Target, homogentisate 1,2-dioxygenase from Bradyrhizobium (possibly one domain of it): MKVEIDWTVWCSGQKADHKMDNQSRARIKSKGRLALASALAFCVCTGAARAEDGCGKFAWPVMQEREAMSAQGQPALASGASIEPGSGQAFKLLLRPSADAEFVMQPERKSRIENWRGGIVRLPAPPQAGVYQVTLSDEAWVDVVQNGGYARSIGSTGRSDCPGLRKSIRFDVASNPIVLQISGASVDVMSIVAGPAR

Starting binder, a nanobody: QVQLQESGGGLVQAGGSLRLSCAASGSIFSYLNNGWYRQAPGKQRELLASIDSDGDTDYADSVKDRFTISRDNAKNTVYLQINSLKPEDTAVYYCNSWLRLGAGRKENYWGQGTQVTVSS

In silico complex, binder last:
Amino acid sequence: MKVEIDWTVWCSGQKADHKMDNQSRARIKSKGRLALASALAFCVCTGAARAEDGCGKFAWPVMQEREAMSAQGQPALASGASIEPGSGQAFKLLLRPSADAEFVMQPERKSRIENWRGGIVRLPAPPQAGVYQVTLSDEAWVDVVQNGGYARSIGSTGRSDCPGLRKSIRFDVASNPIVLQISGASVDVMSIVAGPAR
Amino acid sequence: QVQLQESGGGLVQAGGSLRLSCAASGSIFSYLNNGWYRQAPGKQRELLASIDSDGDTDYADSVKDRFTISRDNAKNTVYLQINSLKPEDTAVYYCNSWLRLGAGRKENYWGQGTQVTVSS
């Protein structure tokens, strides 16, 4: 497992480093010739700047959600928590091992990640039926459950090059209470914005 | 917030054993990953053992035959059993818990440490 860290800035490419123990302060150093040579004149640490280019390339606007998800200091909600009507749409959700996630319905898609994390949160009924948007900080599968059934997903958009925001999904929902299910995650805390679109 | 409180340290003769405990406050223990570190004077803090929220463990090579990490979810407590102690094990032992945040970032919580002193 390990990772990582390679890079390069050379690194060639895509993903890019980040590991947060000792390696999680994810500052990779490339070569020292940077100072001595022309490589110095061409610092190849360009990957970080490009990592933010994707935030404008989602299929629908998500910059307000990204800003809301970046708020600091909020405690994370335990899985199973209920959000009160009138609360803000942004929150953090703690995720637990898949065997402990206690979903109300089996997630519609099986995760390929070993030892994935999941959890649920209960949301108030939207004021009316319509399009409901769920935006996530990290990769996961989302089910919206109402009345013992899955609300229909009507679209999704995702980028791996927008720090802090990985994907946004739209669902066709009724004006009933929602159980939002998160599955297949590789993180222990997920930032989420959920609410009517538009 | 999580607060961690270690206990179980003390003075022990070489060859002896101790069980260190780390009690976690708050309602989120079942979400936490946990580890034990130690730091001897003049040395860097070193990771000894970890146990994730699934119960999977990992050990540093230097201690894997003598130390055992475990967790008790009913008591919100992580343990480190440390056996066959040697004077070289003398150090402050720290409990650590963390949540992974994506992109390799973590939210870390640390205890205050408990002294283990092994006399020859």

The site combines target strand residues Lys92, Leu94 and Val189 with loop residues including Ala78, Ser79, Leu95 to Pro97, Arg117 and Asp188. Numbering is sequential along each chain rather than by an antibody scheme.

Every structure and binding verdict here comes from computation, not experiment. Each candidate mutates the template, the best binder so far, which is initially the starting nanobody.

## Candidate 1

The binder gets histidine in place of Tyr31 and arginine in place of Gly102. In CDR1, Tyr31 lies against target Ala78, Ser79, Leu94, Leu95 and Arg96, hydrogen-bonding to Ser79's backbone. In CDR3, Gly102 grazes target Asp138 and Val187. Does the pair undermine what the template does well?

Prediction: Yes, severely. No reliable binding mode emerges, and either mutation could be responsible.

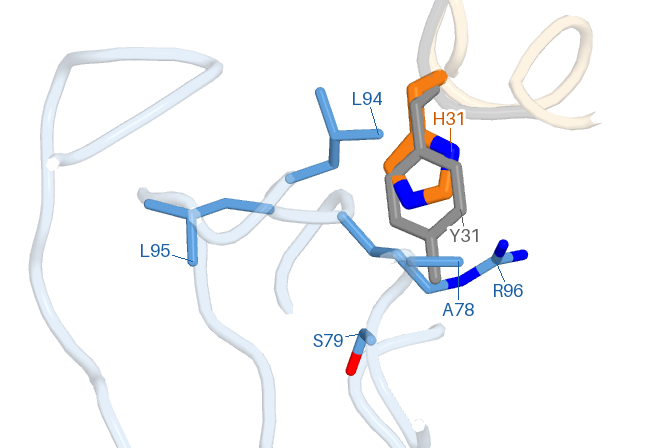
Histidine (orange) in place of Tyr31 (gray), with target Ala78, Ser79 and Leu94 to Arg96 (blue). These views use one predicted model apiece and draw its polar contacts as dashes; the text goes by what most predictions agree on, which may be fewer bonds.

## Candidate 2

Aspartate in place of Tyr31 comes with glycine in place of Leu101, a CDR3 residue resting on target Val189. If these were the only differences, would binding stay the same?

Prediction: No, it would fall sharply. The model finds no convincing arrangement, perhaps because both mutations remove nonpolar surface.

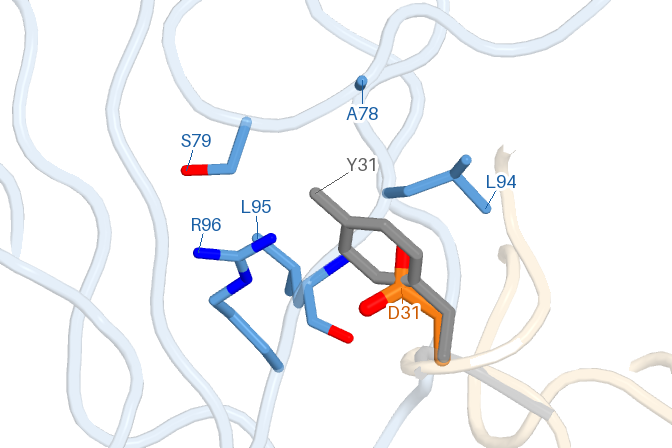
Aspartate in place of Tyr31, overlaid on the template's pose, with target Ala78, Ser79 and Leu94 to Arg96.

## Candidate 3

This time the sole mutation is leucine in place of Tyr31, the ring covering the target patch around Leu94. Does this candidate bind less well than the template?

Prediction: Yes, far less well, with no dependable pose. Hydrophobicity alone seems insufficient: leucine lacks tyrosine's flat ring and hydroxyl.

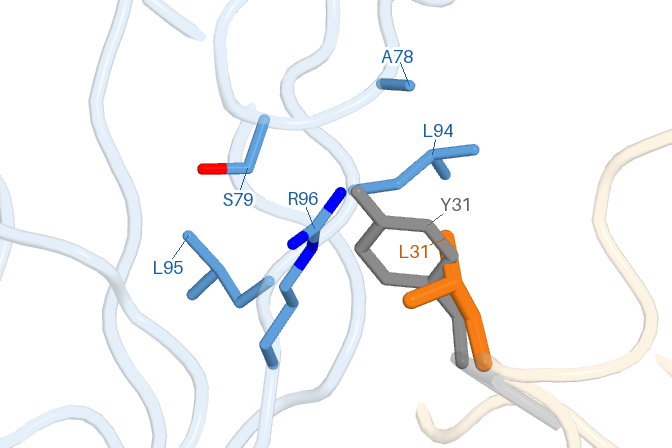
Leucine in place of Tyr31, with target Ala78, Ser79 and Leu94 to Arg96.

## Candidate 4

Serine in place of Tyr31 accompanies arginine in place of Lys106, which touches target Met20 from CDR3. Do they undercut the template?

Prediction: Yes, they weaken it. Ser31 touches target Leu94 and hydrogen-bonds to Leu95's backbone, while Arg106 finds no lasting partner. The binder moves, its Asp54 trading target Pro97 for Asn115. Reduced coverage may explain the decline.

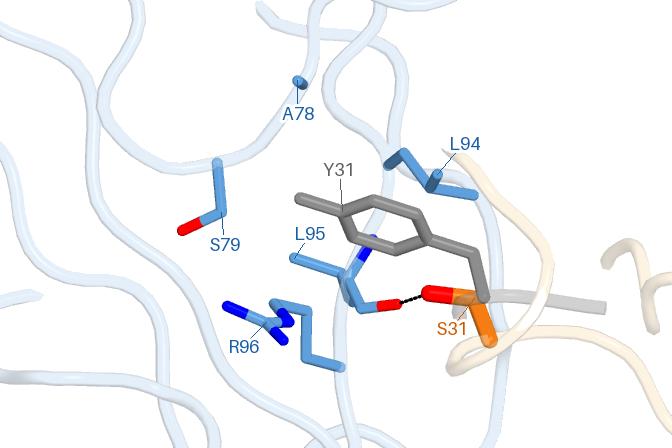
Serine in place of Tyr31, with target Ala78, Ser79 and Leu94 to Arg96.

## Candidate 5

CDR3 takes leucine in place of Gly104, which only brushes target Met20. Would that alone leave binding unchanged?

Prediction: No, it would drop steeply, and no credible complex forms. The loop may need glycine's flexibility or small size here.

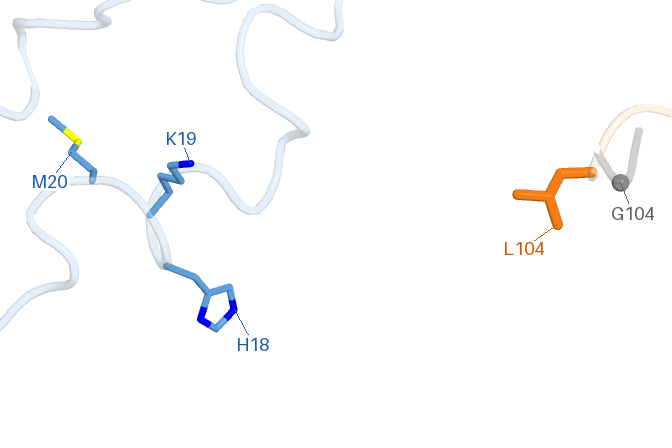
Leucine in place of Gly104, with target His18, Lys19 and Met20.

## Candidate 6

Next is tyrosine in place of Leu99, a CDR3 residue nestled against target Leu94, Asp188 and Val189. Is this candidate a weaker binder?

Prediction: Yes, much weaker, without a trustworthy pose. The longer, rigid ring probably fits poorly in leucine's space.

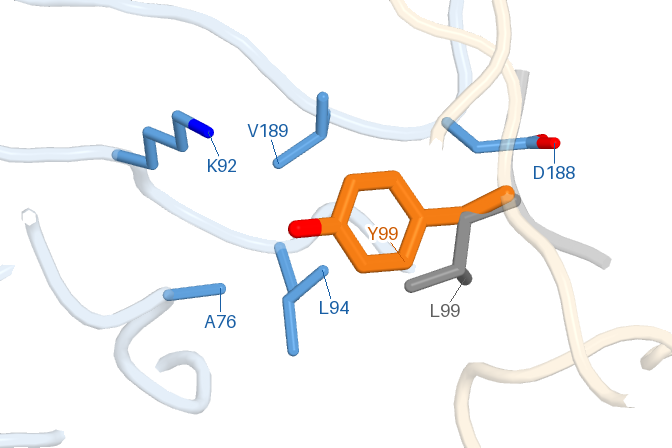
Tyrosine in place of Leu99, with target Ala76, Lys92, Leu94, Asp188 and Val189.

## Candidate 7

CDR1 receives threonine in place of Ser30, which grazes target Arg96. Does this erode the template's hold?

Prediction: No, it keeps pace. The pose adjusts and Thr30 makes no persistent contact, suggesting a peripheral position. The template stays.

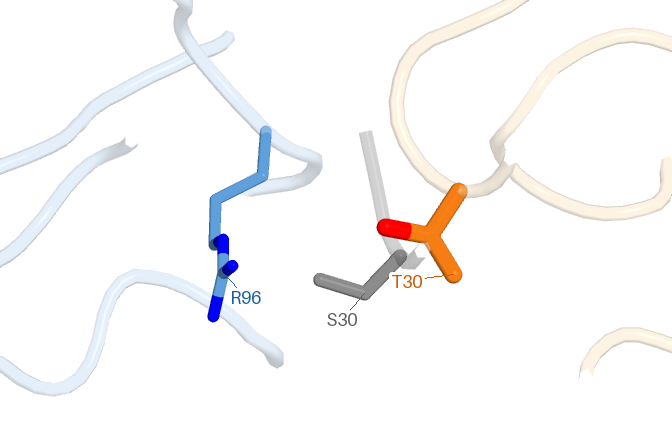
Threonine in place of Ser30, with target Arg96.

## Candidate 8

CDR2 has glutamate in place of Asp52, which just reaches target Arg117. With only this difference, would binding remain the same?

Prediction: No, it would increase. Glu52 forms a salt bridge with target Arg117, probably thanks to its extra methylene, although binder Ser53 loses its hydrogen bond to that arginine as the pose shifts. This becomes the template.

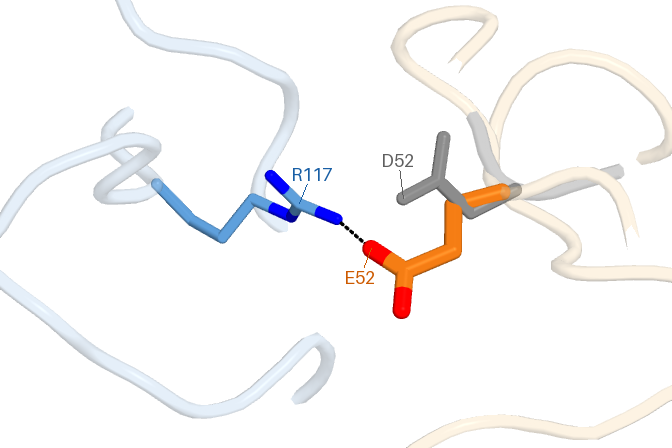
Glutamate in place of Asp52, with target Arg117.

## Candidate 9

The mutations are phenylalanine in place of Asp54 and glutamate in place of Arg100. In CDR2, Asp54 touches target Pro97 and pairs with Arg117. In CDR3, Arg100 sits near that same arginine, salt-bridges target Asp188 and makes backbone hydrogen bonds with Asp188 and Val189. Does this candidate bind less well?

Prediction: Yes, far less well. Phe54 lies against target Pro97 and Asn115 to Arg117, and Glu100 keeps backbone bonds to Asp188. But both positions lose their salt bridges, as does binder Glu52, which likely outweighs the added packing.

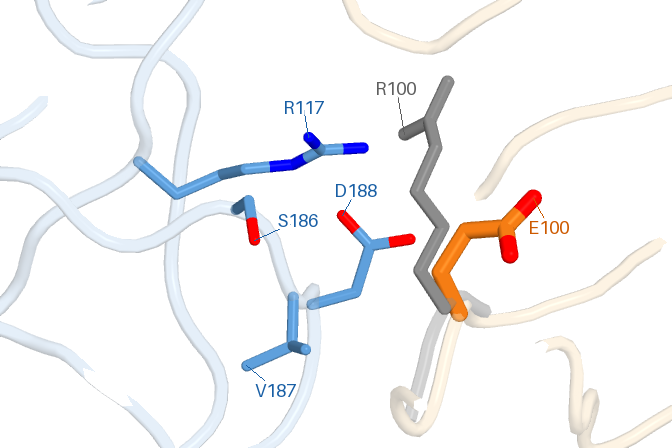
Glutamate in place of Arg100, with target Arg117 and Ser186 to Asp188.

## Candidate 10

Glutamine in place of Ser30, at the edge of target Arg96, joins aspartate in place of Tyr31, which spans the neighbouring patch. Do they compromise the template?

Prediction: Yes, badly, leaving no reliable pose. Losing the tyrosine is the likelier cause, given the earlier candidates.

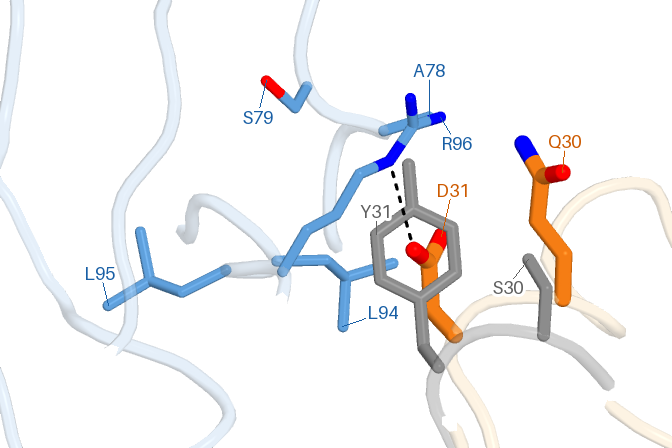
Glutamine in place of Ser30 and aspartate in place of Tyr31, with target Ala78, Ser79 and Leu94 to Arg96.

## Candidate 11

CDR3 carries aspartate in place of Asn108, which has no regular target partner. Would binding hold steady?

Prediction: Yes, it would stay about the same. The pose shifts, but the new charge also goes unpaired. The template is unchanged.

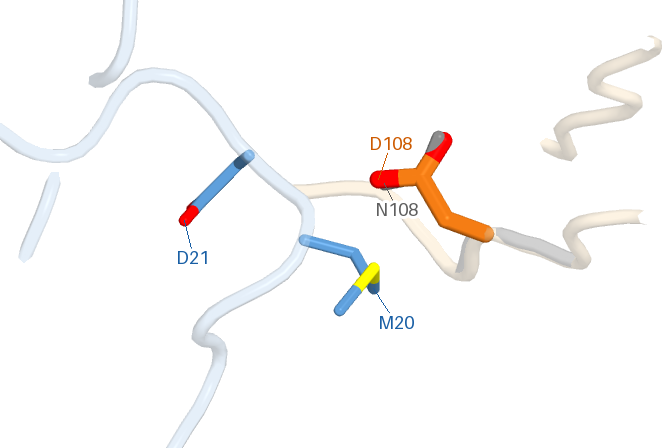
Aspartate in place of Asn108, with target Met20 and Asp21 and the earlier binder overlaid on the new pose.

## Candidate 12

Serine in place of Asp56 in CDR2 is paired with glycine in place of Ala103 in CDR3. Neither original residue consistently touches the target. Is binding poorer?

Prediction: No, it is better. Ser56 remains free, Gly103 brushes target Glu4, and the repositioned binder loses the bridge from its Asp54 to target Arg117. These contacts do not explain the gain, and neither mutation can be credited alone. Both enter the template.

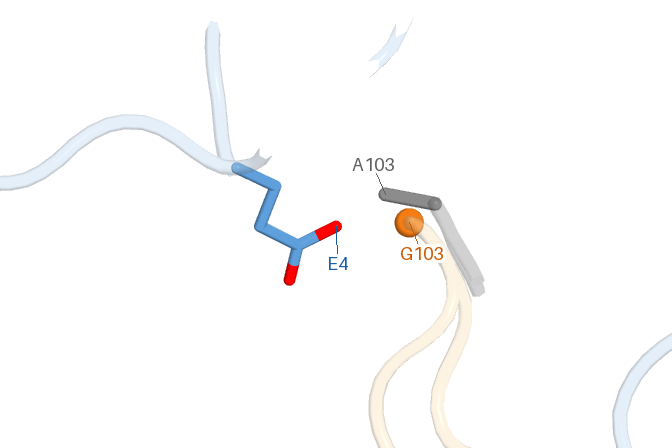
Glycine in place of Ala103, with target Glu4.

## Candidate 13

Here CDR3 has lysine in place of Arg105, which now rests on target Glu4. Does that undermine the template?

Prediction: No, it stays level. Lys105 has no stable contact, while a shift restores binder Asp54's bridge to target Arg117. The effects may cancel or both be minor. Arg105 is retained.

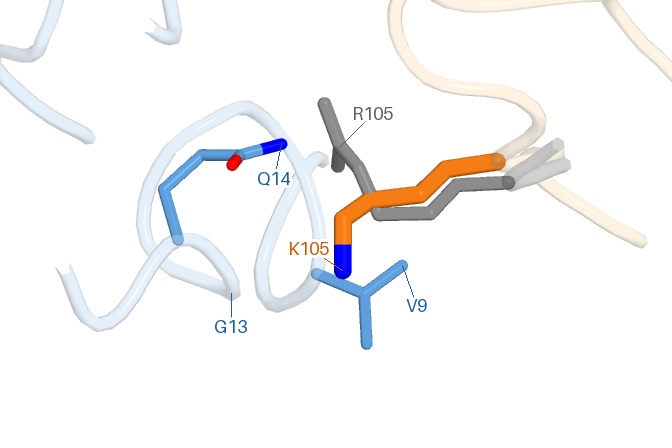
Lysine in place of Arg105, with target Val9, Gly13 and Gln14 and the earlier binder overlaid on the new pose.

## Candidate 14

CDR1 takes phenylalanine in place of Leu32, which makes no sustained target contact. Would binding be unaffected?

Prediction: No, it would increase. Phe32 also stays clear of the target, and binder Leu101 eases off target Val189 as the pose changes. Contacts offer no explanation, though the ring might support the loop internally. This is the new template.

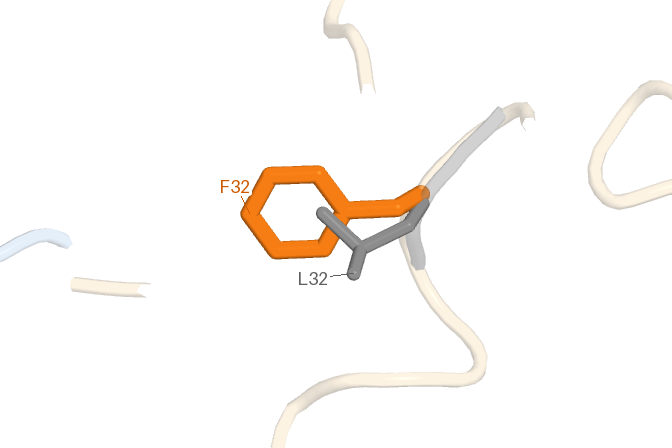
Phenylalanine in place of Leu32, with the earlier binder overlaid on the new pose and no target residue near enough to draw.

## Candidate 15

The binder gets phenylalanine in place of both Ile28, which meets target Leu94 from CDR1, and Gly102, which skims target Asp138 and Val187. Does it bind less well?

Prediction: Yes, far less well. Phe28 touches target Ala78 and Leu94, and Phe102 touches Asp138 and Gly164, but binder Tyr31 loses its packing against target Ser79. The added bulk may push the binder out of position.

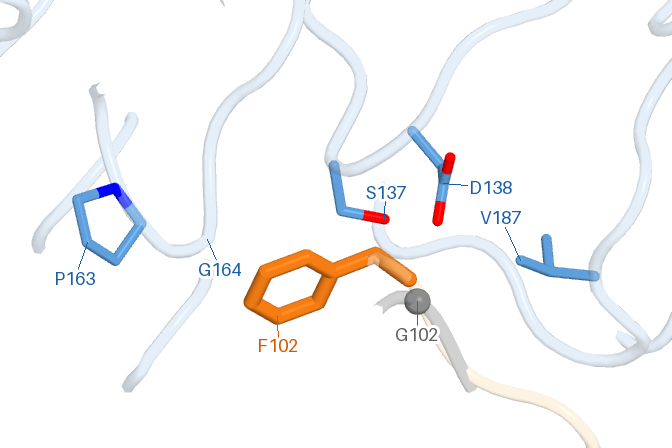
Phenylalanine in place of Gly102, with target Ser137, Asp138, Pro163, Gly164 and Val187.

## Candidate 16

Isoleucine in place of Ser53 comes with glutamine in place of Leu101. Ser53 lightly touches target Pro97 and Arg117, and Leu101 now only skims target Val187 and Val189. Is the template's hold undermined?

Prediction: Yes, it weakens. Ile53 presses against both of serine's neighbours and Gln101 stays marginal, but the binder shifts and its Tyr31 slips off target Leu95, a possible cause.

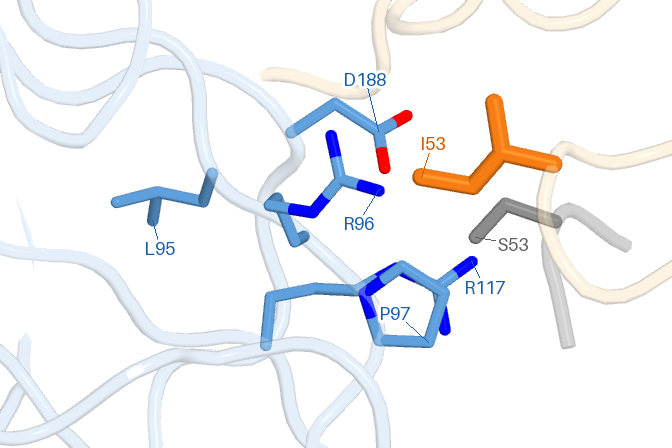
Isoleucine in place of Ser53, with target Leu95 to Pro97, Arg117 and Asp188.

## Candidate 17

Valine in place of Tyr31, which now also hydrogen-bonds to target Arg96, accompanies glutamine in place of Gly102, beside target Asp138 and Val187. Would binding remain the same?

Prediction: No, it would fall greatly, with no convincing pose. Valine lacks tyrosine's reach and hydroxyl, and glutamine may add crowding.

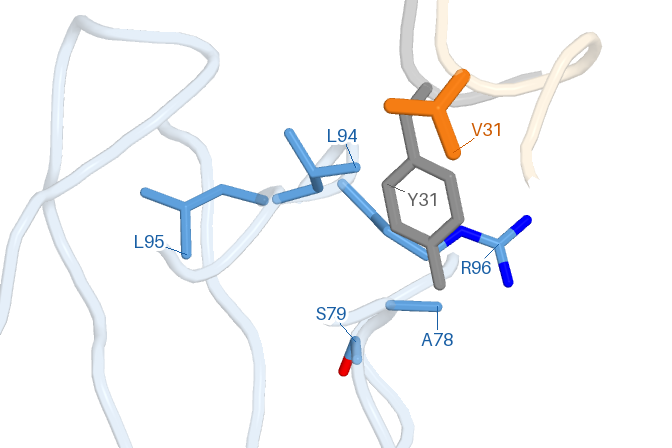
Valine in place of Tyr31, with target Ala78, Ser79 and Leu94 to Arg96.

## Candidate 18

CDR3 has isoleucine in place of Leu99, which still packs against target Leu94, Asp188 and Val189. Does this isomer bind less well?

Prediction: Yes, much less well. In the shifted pose, Ile99 keeps only target Asp188. Branching nearer the backbone apparently costs it both hydrophobic partners.

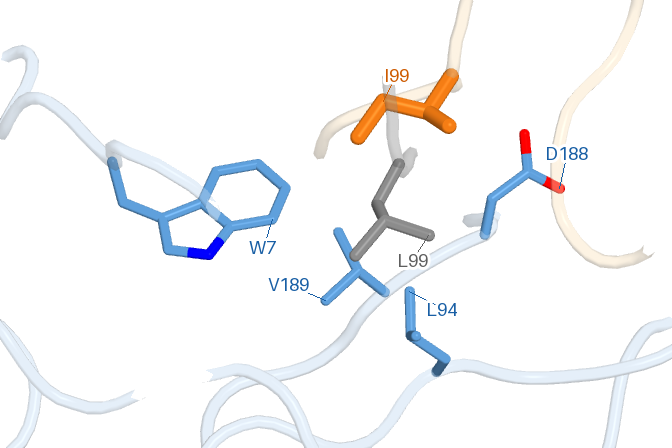
Isoleucine in place of Leu99, with target Trp7, Leu94, Asp188 and Val189.

## What the predictions favor

Candidate 14 is the overall best, carrying Phe32, Glu52, Ser56 and Gly103. Its interface is confidently modelled, and it is predicted to bind far better than the starting nanobody.

Final sequence: QVQLQESGGGLVQAGGSLRLSCAASGSIFSYFNNGWYRQAPGKQRELLASIESDGSTDYADSVKDRFTISRDNAKNTVYLQINSLKPEDTAVYYCNSWLRLGGGRKENYWGQGTQVTVSS

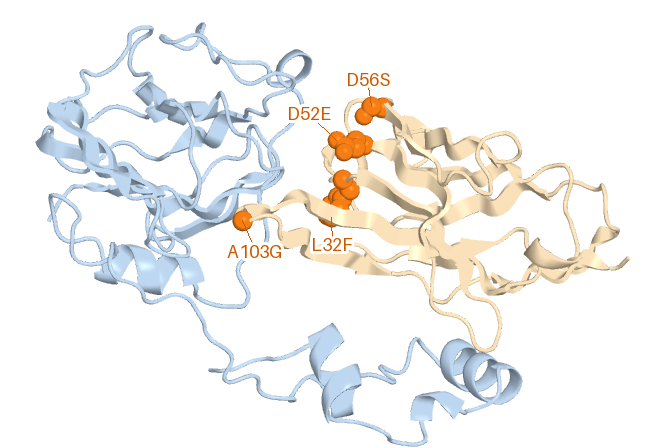
The final complex, with the target pale blue, the binder pale orange and side chains that differ from the start as orange spheres.

The predictions favor two binder anchors: tyrosine at 31, covering target Ala78, Ser79 and Leu94 to Arg96 while making hydrogen bonds, and leucine at 99, fitted against target Leu94 and Val189. Every candidate replacing either fares worse. Binder Ile28 adds packing on target Leu94, and binder Asp54 on target Pro97.

Around these, the models favor complementary charges: an acid at binder position 52 long enough to reach target Arg117, and binder Arg100 alongside Asn33 to hold target Asp188. Away from direct contact, they favor Phe32 and the combination of Ser56 with Gly103.

They argue against a large side chain at binder position 104 and, less certainly because other mutations came along, against bulk at 102 or an acid at 100. Extra packing is no guarantee of better predicted binding, particularly when it disturbs the tyrosine or the salt bridges.